Antibody mutations at an acidic surface of a DUF3848 protein

The binder covers a mostly helical surface of a bacterial DUF3848 domain-containing protein, where glutamates and aspartates lie alongside a few hydrophobic side chains. All structures and binding outcomes here are computed, not measured.

Target: MTNEELNTKLYQQMSEELDEYKDELLSMPSAEALEHAYAYTVKQDIVLAMEELNLSDKQCKALLRESNPLEKVFERWENHESHYMDDIRDMIECTANEKCRDDFLKSERDSR

Starting antibody Fv: VH: EVQLVESGGGLVQPGGSLRLSCAASGFTFGKYRMSWVRQAPGKGLEWVSLIRRDGDTNYADSVKGRFIISRDNSKNTLYLQMNSLRAEDTAVYYCARESRLLGMAVWGQGTTVTVSS VL: DIQLTQSPSFLSASVGDRVTITCRASQGIGHSLAWYQQKPGKAPKLLIYGASFLHSGVPSRFSGSGSGTEFKLTISSLQPEDFATYYCQQYVSSYPFTFGQGTRLEIK

Predicted complex (target, then binder):
Amino acid sequence: MTNEELNTKLYQQMSEELDEYKDELLSMPSAEALEHAYAYTVKQDIVLAMEELNLSDKQCKALLRESNPLEKVFERWENHESHYMDDIRDMIECTANEKCRDDFLKSERDSR
Amino acid sequence: EVQLVESGGGLVQPGGSLRLSCAASGFTFGKYRMSWVRQAPGKGLEWVSLIRRDGDTNYADSVKGRFIISRDNSKNTLYLQMNSLRAEDTAVYYCARESRLLGMAVWGQGTTVTVSS
Amino acid sequence: DIQLTQSPSFLSASVGDRVTITCRASQGIGHSLAWYQQKPGKAPKLLIYGASFLHSGVPSRFSGSGSGTEFKLTISSLQPEDFATYYCQQYVSSYPFTFGQGTRLEIK
Repeated sequence: MTNEELNTKLYQQMSEELDEYKDELLSMPSAEALEHAYAYTVKQDIVLAMEELNLSDKQCKALLRESNPLEKVFERWENHESHYMDDIRDMIECTANEKCRDDFLKSERDSR
Repeated sequence: EVQLVESGGGLVQPGGSLRLSCAASGFTFGKYRMSWVRQAPGKGLEWVSLIRRDGDTNYADSVKGRFIISRDNSKNTLYLQMNSLRAEDTAVYYCARESRLLGMAVWGQGTTVTVSS
Repeated sequence: DIQLTQSPSFLSASVGDRVTITCRASQGIGHSLAWYQQKPGKAPKLLIYGASFLHSGVPSRFSGSGSGTEFKLTISSLQPEDFATYYCQQYVSSYPFTFGQGTRLEIK
């Protein structure tokens, strides 16, 4: 198989895995499905990233040996060191600071 | 209502054959992986076989080469063809809707297979 | 093959008790563990999947925890209907799937 064929096959396999995961979520009540919303979103992003990646033959073959390559990438995502909560805190503080500055500038205009 | 109903169990002599069926209703059968799980009298649960949405299969070593799992999505039916039966195959056989996420969330009530001289 | 060992094998307890059942895997299984309840003559019923997710329709007194090789099922306040046999099961993609030997929970 060519490199392009290997990358397409891996993408198709991960897409099918995502579709199966979606069907499982749709088979449960909405409240239970929401507990998996983060996982679903990340898995969608993994499949989306595969559209732009050009993996080597060796990399494609290694992932294709896995029965669930999408889940394996997601497991690595879950175990990686993340700055997610730092970014959340920064966005809260930055938004608040912007609103504080708006209030200050308005107060300065009104005292003139 | 989501349901699985097994049938085809019975009494059979060692070396014989039997075909189990599992009728599914209340869900889109072709979208899901299906498994057979068995339980010998007074014993625990033993996974037997799995069939995926695309028809790919896996088997426990204890049944490999003797049992054949298959599905007919047009009839919403799962099958287990059991050949060269042995006394140790005596069990209640359950079909289950299987998922990488949920494990086995939907089970049938089971069908009994007895292998005896 | 991944062996699952449950402890204890038998447990006698009273209504209202808090009980914990442990499942140990012979190798790491991440979070790919389910807990089932089985009453005599009945099919197993899924309680917990992914080690800690409560399946729909299961009472909130049931909870699961753990990862890797050690997992626990906890019942916070036993009810009369909870006396049954409990099984853990791993469903890692490196088949076969395996079950623990079971824990029989009996009324005192």

Numbering is sequential along each chain. Antibody residues are labelled heavy-chain or light-chain; all others belong to the target.

The first mutant combines heavy-chain Y to F at position 32 (CDR-H1) with light-chain P to S at position 96 (CDR-L3). The tyrosine hydrogen-bonds to the D23 backbone and rests against E24 and S27; the proline has no lasting target contact. Edited this way, the antibody is predicted to bind more strongly, and both mutations carry forward. Phenylalanine lies against all three residues, suggesting that the ring suffices without its hydroxyl, while serine makes no stable contact. Heavy-chain R100 gains a salt bridge to E17, and light-chain Y95 meets S67. Neither mutation can be credited alone.

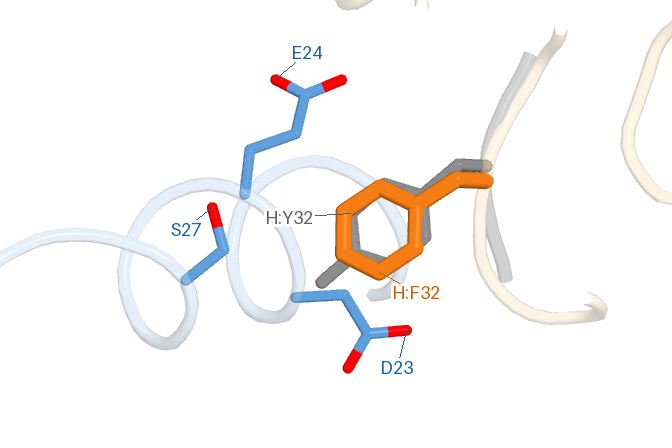
Heavy-chain Y to F at position 32, with the old side chain gray, the new one orange, and target D23, E24 and S27 blue. Only one of the repeated predictions is pictured each time, with dashes for its possible hydrogen bonds; the text follows the consensus of the predictions, so the two can differ.

Heavy-chain L to V at position 102 (CDR-H3) shortens a side chain that touches M28. Predicted affinity holds about level with the best design so far, so leucine stays. Valine contacts E24 instead, and E20 gains a salt bridge to heavy-chain R53 while losing heavy-chain R33. These exchanges may cancel out.

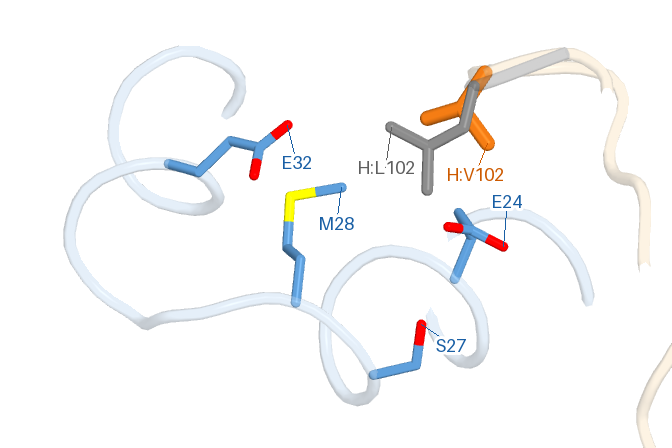
Heavy-chain L to V at position 102, with target E24, S27, M28 and E32.

Heavy-chain L to V at position 101 (CDR-H3) comes with light-chain H to Y at position 55 (CDR-L2). The leucine sits among Y21, E24, L25 and H36, and the histidine hydrogen-bonds to E32. With both applied, binding is expected to weaken greatly, and neither is kept. Valine touches Y21, M28 and H36, while tyrosine only grazes E32. Light-chain Y49 and light-chain F53 stop packing against H36, and heavy-chain R100 loses its bond to the S67 backbone. Poorer hydrophobic fit, the missing E32 bond or both could be responsible.

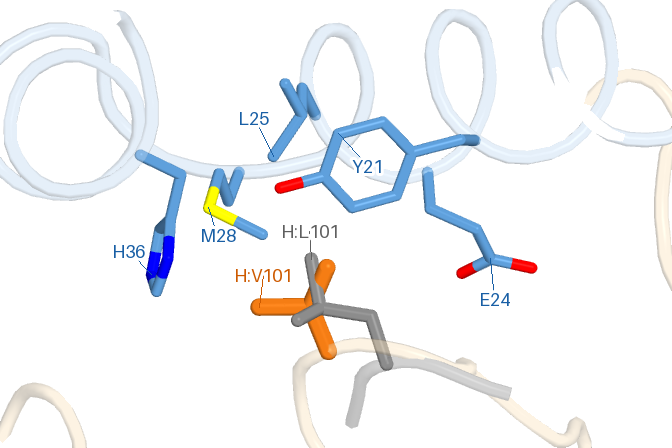
Heavy-chain L to V at position 101, with target Y21, E24, L25, M28 and H36.

Heavy-chain R to K at position 33 (CDR-H1) replaces an arginine lying against E20. This mutant is a drop, with worse predicted binding. Lysine finds no stable partner, and heavy-chain R100 loses its S67 backbone bond. Positive charge alone apparently cannot stand in for arginine.

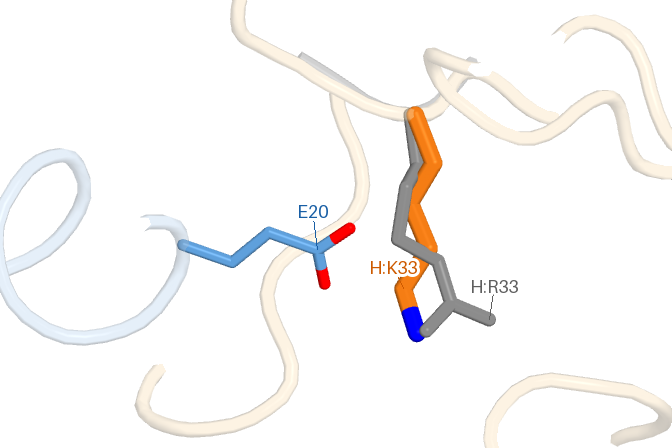
Heavy-chain R to K at position 33, with target E20.

Heavy-chain R to M at position 33 puts a neutral side chain in place of that same E20 neighbour. So edited, the antibody is predicted to bind about as strongly, and arginine stays. Methionine has no lasting contact, heavy-chain S99 loses its hydrogen bond to E24, and heavy-chain R100 moves its salt bridge from E17 to E20. That shift, not seen with lysine, may compensate.

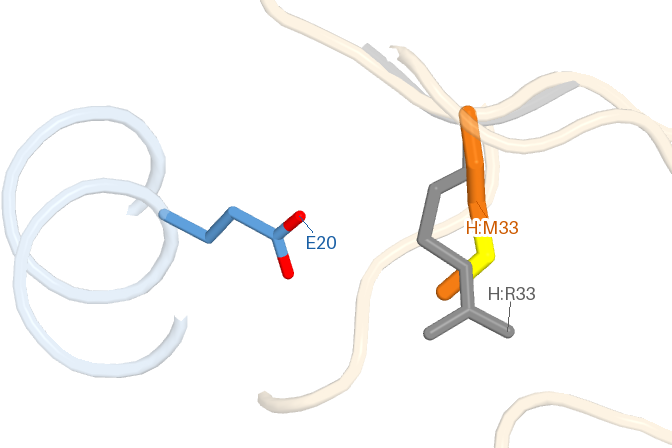
Heavy-chain R to M at position 33, with target E20.

Heavy-chain R to T at position 97 (CDR-H3) is paired with light-chain Y to Q at position 49 (framework). The arginine brushes S27, while the tyrosine both packs against and hydrogen-bonds to E32 and H36. Predicted affinity falls sharply, and the pair is discarded. The complex cannot be modelled reliably, so the new contacts are unknown. Losing the tyrosine is a plausible cause, but the arginine may matter too.

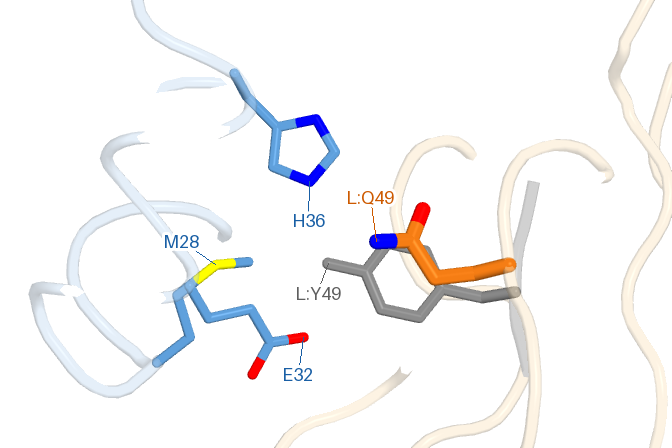
Light-chain Y to Q at position 49, with target M28, E32 and H36.

Light-chain S to P at position 56 (CDR-L2) replaces a serine that touches P29 and hydrogen-bonds to E32 through both backbone and side chain. Binding is expected to weaken greatly, so serine stays. Proline rests against P29 and E32 but makes neither bond, and light-chain H55 also loses its E32 bond. Proline has no backbone NH or hydroxyl to offer a carboxylate, which likely explains the cost.

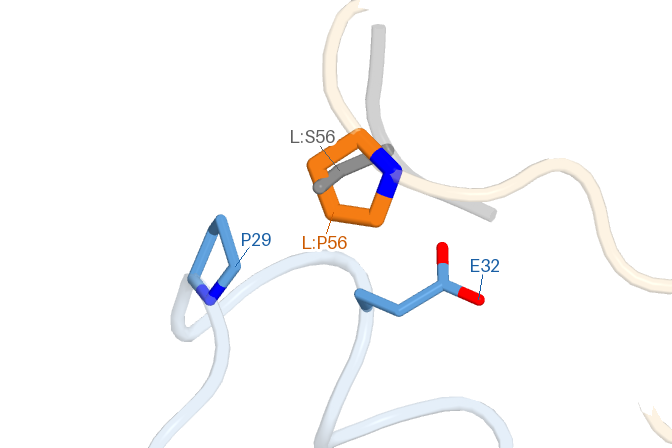
Light-chain S to P at position 56, with target P29 and E32.

Light-chain S to D at position 94 (CDR-L3) changes a residue that scarcely reaches S67. This mutant is a keeper, predicted to bind better. Aspartate settles against S67 and forms a hydrogen bond to it through its own backbone. Heavy-chain R100 switches from E17 to E20, and light-chain H55 loses its E32 bond. Since the aspartate forms no salt bridge, the benefit may come from loop positioning.

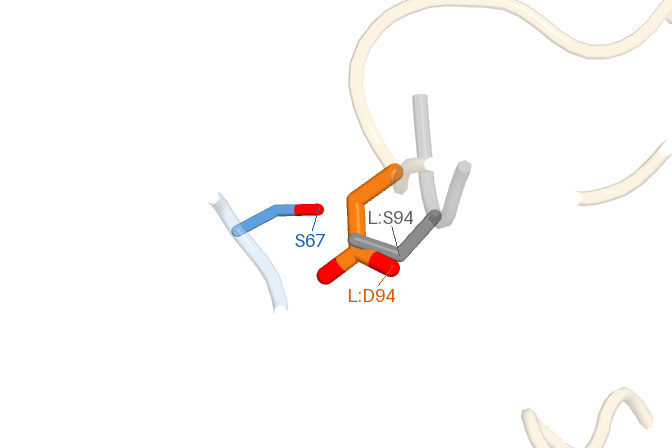
Light-chain S to D at position 94, with target S67.

Heavy-chain L to N at position 101 comes with light-chain Y to W at position 95 (CDR-L3). The leucine now contacts Y21 and H36; the tyrosine touches S67 and hydrogen-bonds to the R65 backbone. This mutant is predicted to bind less strongly than the best design so far and is set aside. Asparagine keeps only Y21, and tryptophan only S67. Both replacements of this leucine fit a preference for hydrophobic bulk, though neither is tested alone, and the lost R65 bond may contribute.

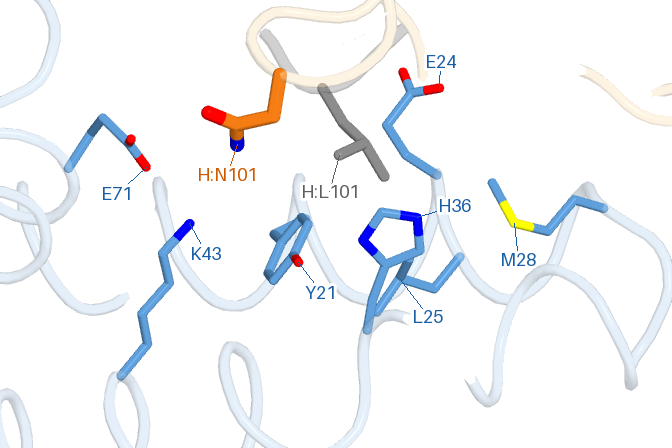
Heavy-chain L to N at position 101, with target residues including Y21, L25 and H36.

Two CDR-L2 mutations come together: light-chain F to K at position 53 and light-chain S to Y at position 56. The phenylalanine lies against E35 and H36, and the serine touches P29 and bonds to E32. Modelled affinity falls, and neither is kept. Lysine retains only H36, forming no salt bridge to E35, and tyrosine only P29. As with proline, lost hydrogen bonding to E32 may matter, as may the missing ring at position 53.

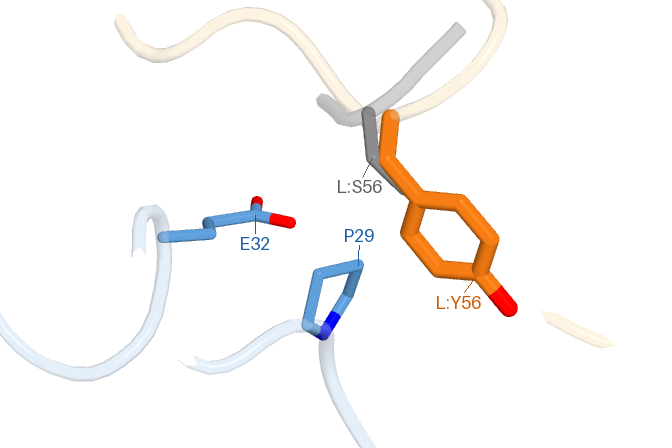
Light-chain S to Y at position 56, with target P29 and E32.

Heavy-chain R to M at position 33 returns, in a design that carries light-chain D94 and whose arginine forms a salt bridge with E20. Here binding is expected to weaken, so arginine stays. Methionine again has no stable partner, light-chain D94 lets go of S67, and light-chain V92 loses its backbone bond to N68. The mutation may cost more than before because it now removes a salt bridge, and heavy-chain R100 is already at E20.

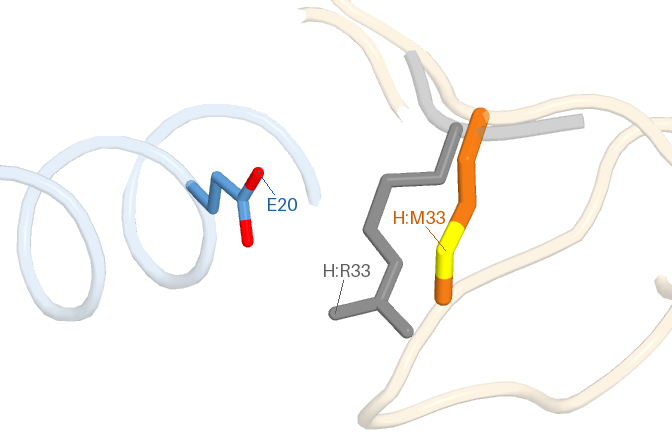
Heavy-chain R to M at position 33, with target E20.

Light-chain L to E at position 54 (CDR-L2) alters a residue that only skims E32. The prediction is no real gain or loss, and leucine stays. Glutamate is equally peripheral, probably too far from the target's acids for repulsion to count.

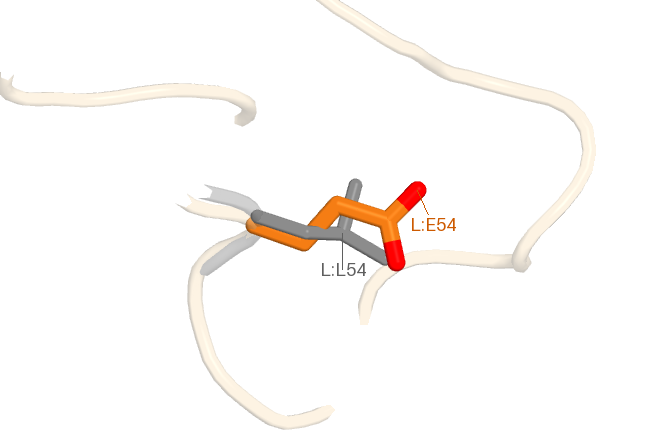
Light-chain L to E at position 54, with no target residue near enough to draw.

Heavy-chain R to Y at position 100 joins heavy-chain L to N at position 102, both in CDR-H3. The arginine pairs with E20 and bonds to the S67 backbone; the leucine touches M28. With these mutations the antibody is predicted to bind less strongly, and both are dropped. Tyrosine bonds to the E17 backbone and contacts E17, Y21 and E71, while asparagine touches and bonds to E24. Heavy-chain S99 loses its E24 bond, and light-chain V92 its N68 bond. The new contacts seemingly fail to repay the lost charge pairing and hydrophobic packing.

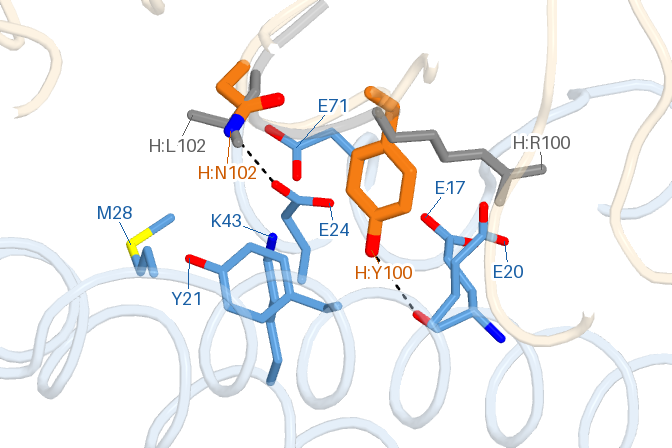
Heavy-chain R to Y at position 100 and L to N at position 102, with target residues including E17, E20, E24 and M28.

Heavy-chain R to Q at position 33 is combined with light-chain D to S at position 94. The arginine pairs with E20, and the aspartate holds S67. Computed affinity falls, leaving the best design so far unchanged. Glutamine has no lasting contact, serine hardly reaches S67, and light-chain Y95 loses its R65 bond. The earlier single mutants suggest that both mutations contribute.

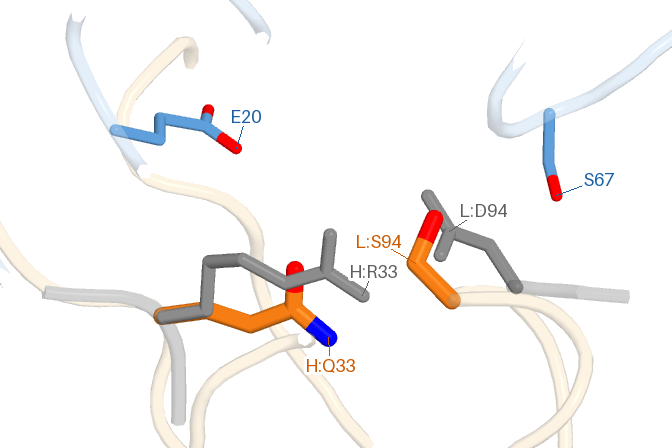
Light-chain D to S at position 94 and heavy-chain R to Q at position 33, with target S67 and E20.

Light-chain H to R at position 55 replaces a histidine that now only grazes E32. Binding is expected to strengthen, and the mutation is kept. Arginine lies against E32 and forms a salt bridge with it, probably helped by its longer reach and dependable positive charge.

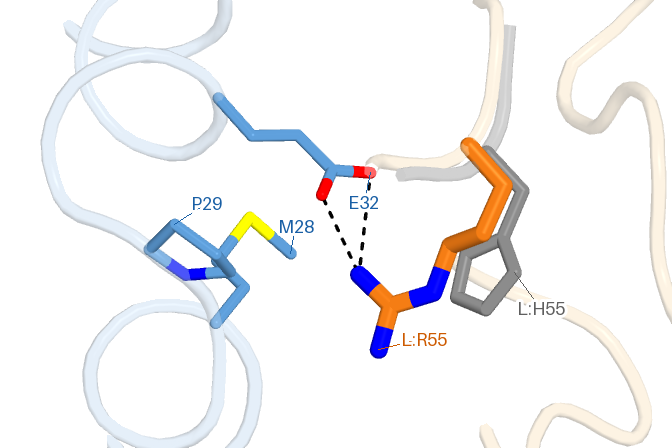
Light-chain H to R at position 55, with target M28, P29 and E32.

The best design overall carries heavy-chain F32 and light-chain R55, D94 and S96. Its interface is modelled with confidence, and it is predicted to bind far better than the starting antibody.

Final antibody Fv: VH: EVQLVESGGGLVQPGGSLRLSCAASGFTFGKFRMSWVRQAPGKGLEWVSLIRRDGDTNYADSVKGRFIISRDNSKNTLYLQMNSLRAEDTAVYYCARESRLLGMAVWGQGTTVTVSS VL: DIQLTQSPSFLSASVGDRVTITCRASQGIGHSLAWYQQKPGKAPKLLIYGASFLRSGVPSRFSGSGSGTEFKLTISSLQPEDFATYYCQQYVSDYSFTFGQGTRLEIK

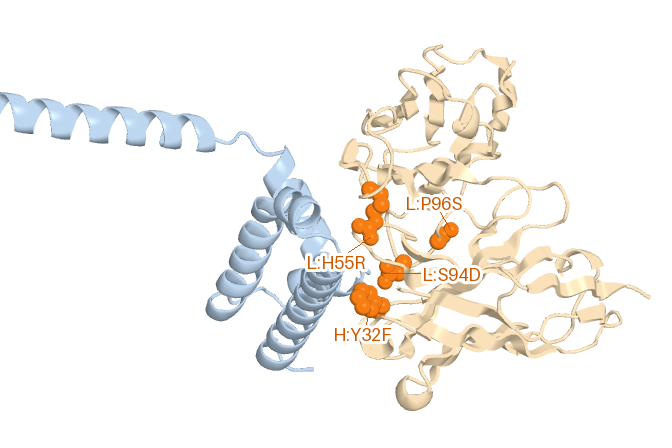
The final complex, with the target pale blue, the binder pale orange and the changed side chains as orange spheres.

The predictions favor arginines that reach the target's acids: heavy-chain R53 at E16, D19, E20 and D23, heavy-chain R100 at E20, and light-chain R55 at E32. Heavy-chain K31 adds a salt bridge to D23, though it and heavy-chain R53 are never mutated. No replacement tried improves on heavy-chain R33, although it has no steady contact in the final model.

They also favor hydrophobic packing, with heavy-chain L101 against Y21 and H36, heavy-chain L102 against M28 (valine is tolerated), and aromatic rings at heavy-chain position 32 and light-chain positions 49 and 53. Much of that evidence comes from paired mutations. Hydrogen bonds complete the interface, notably light-chain S56 to E32, light-chain D94 to S67 and light-chain Y95 to the R65 backbone.

The predictions argue against proline at light-chain position 56, lysine as a stand-in for heavy-chain R33 and, less certainly, smaller or polar residues at heavy-chain position 101 or removal of the light-chain rings beside H36.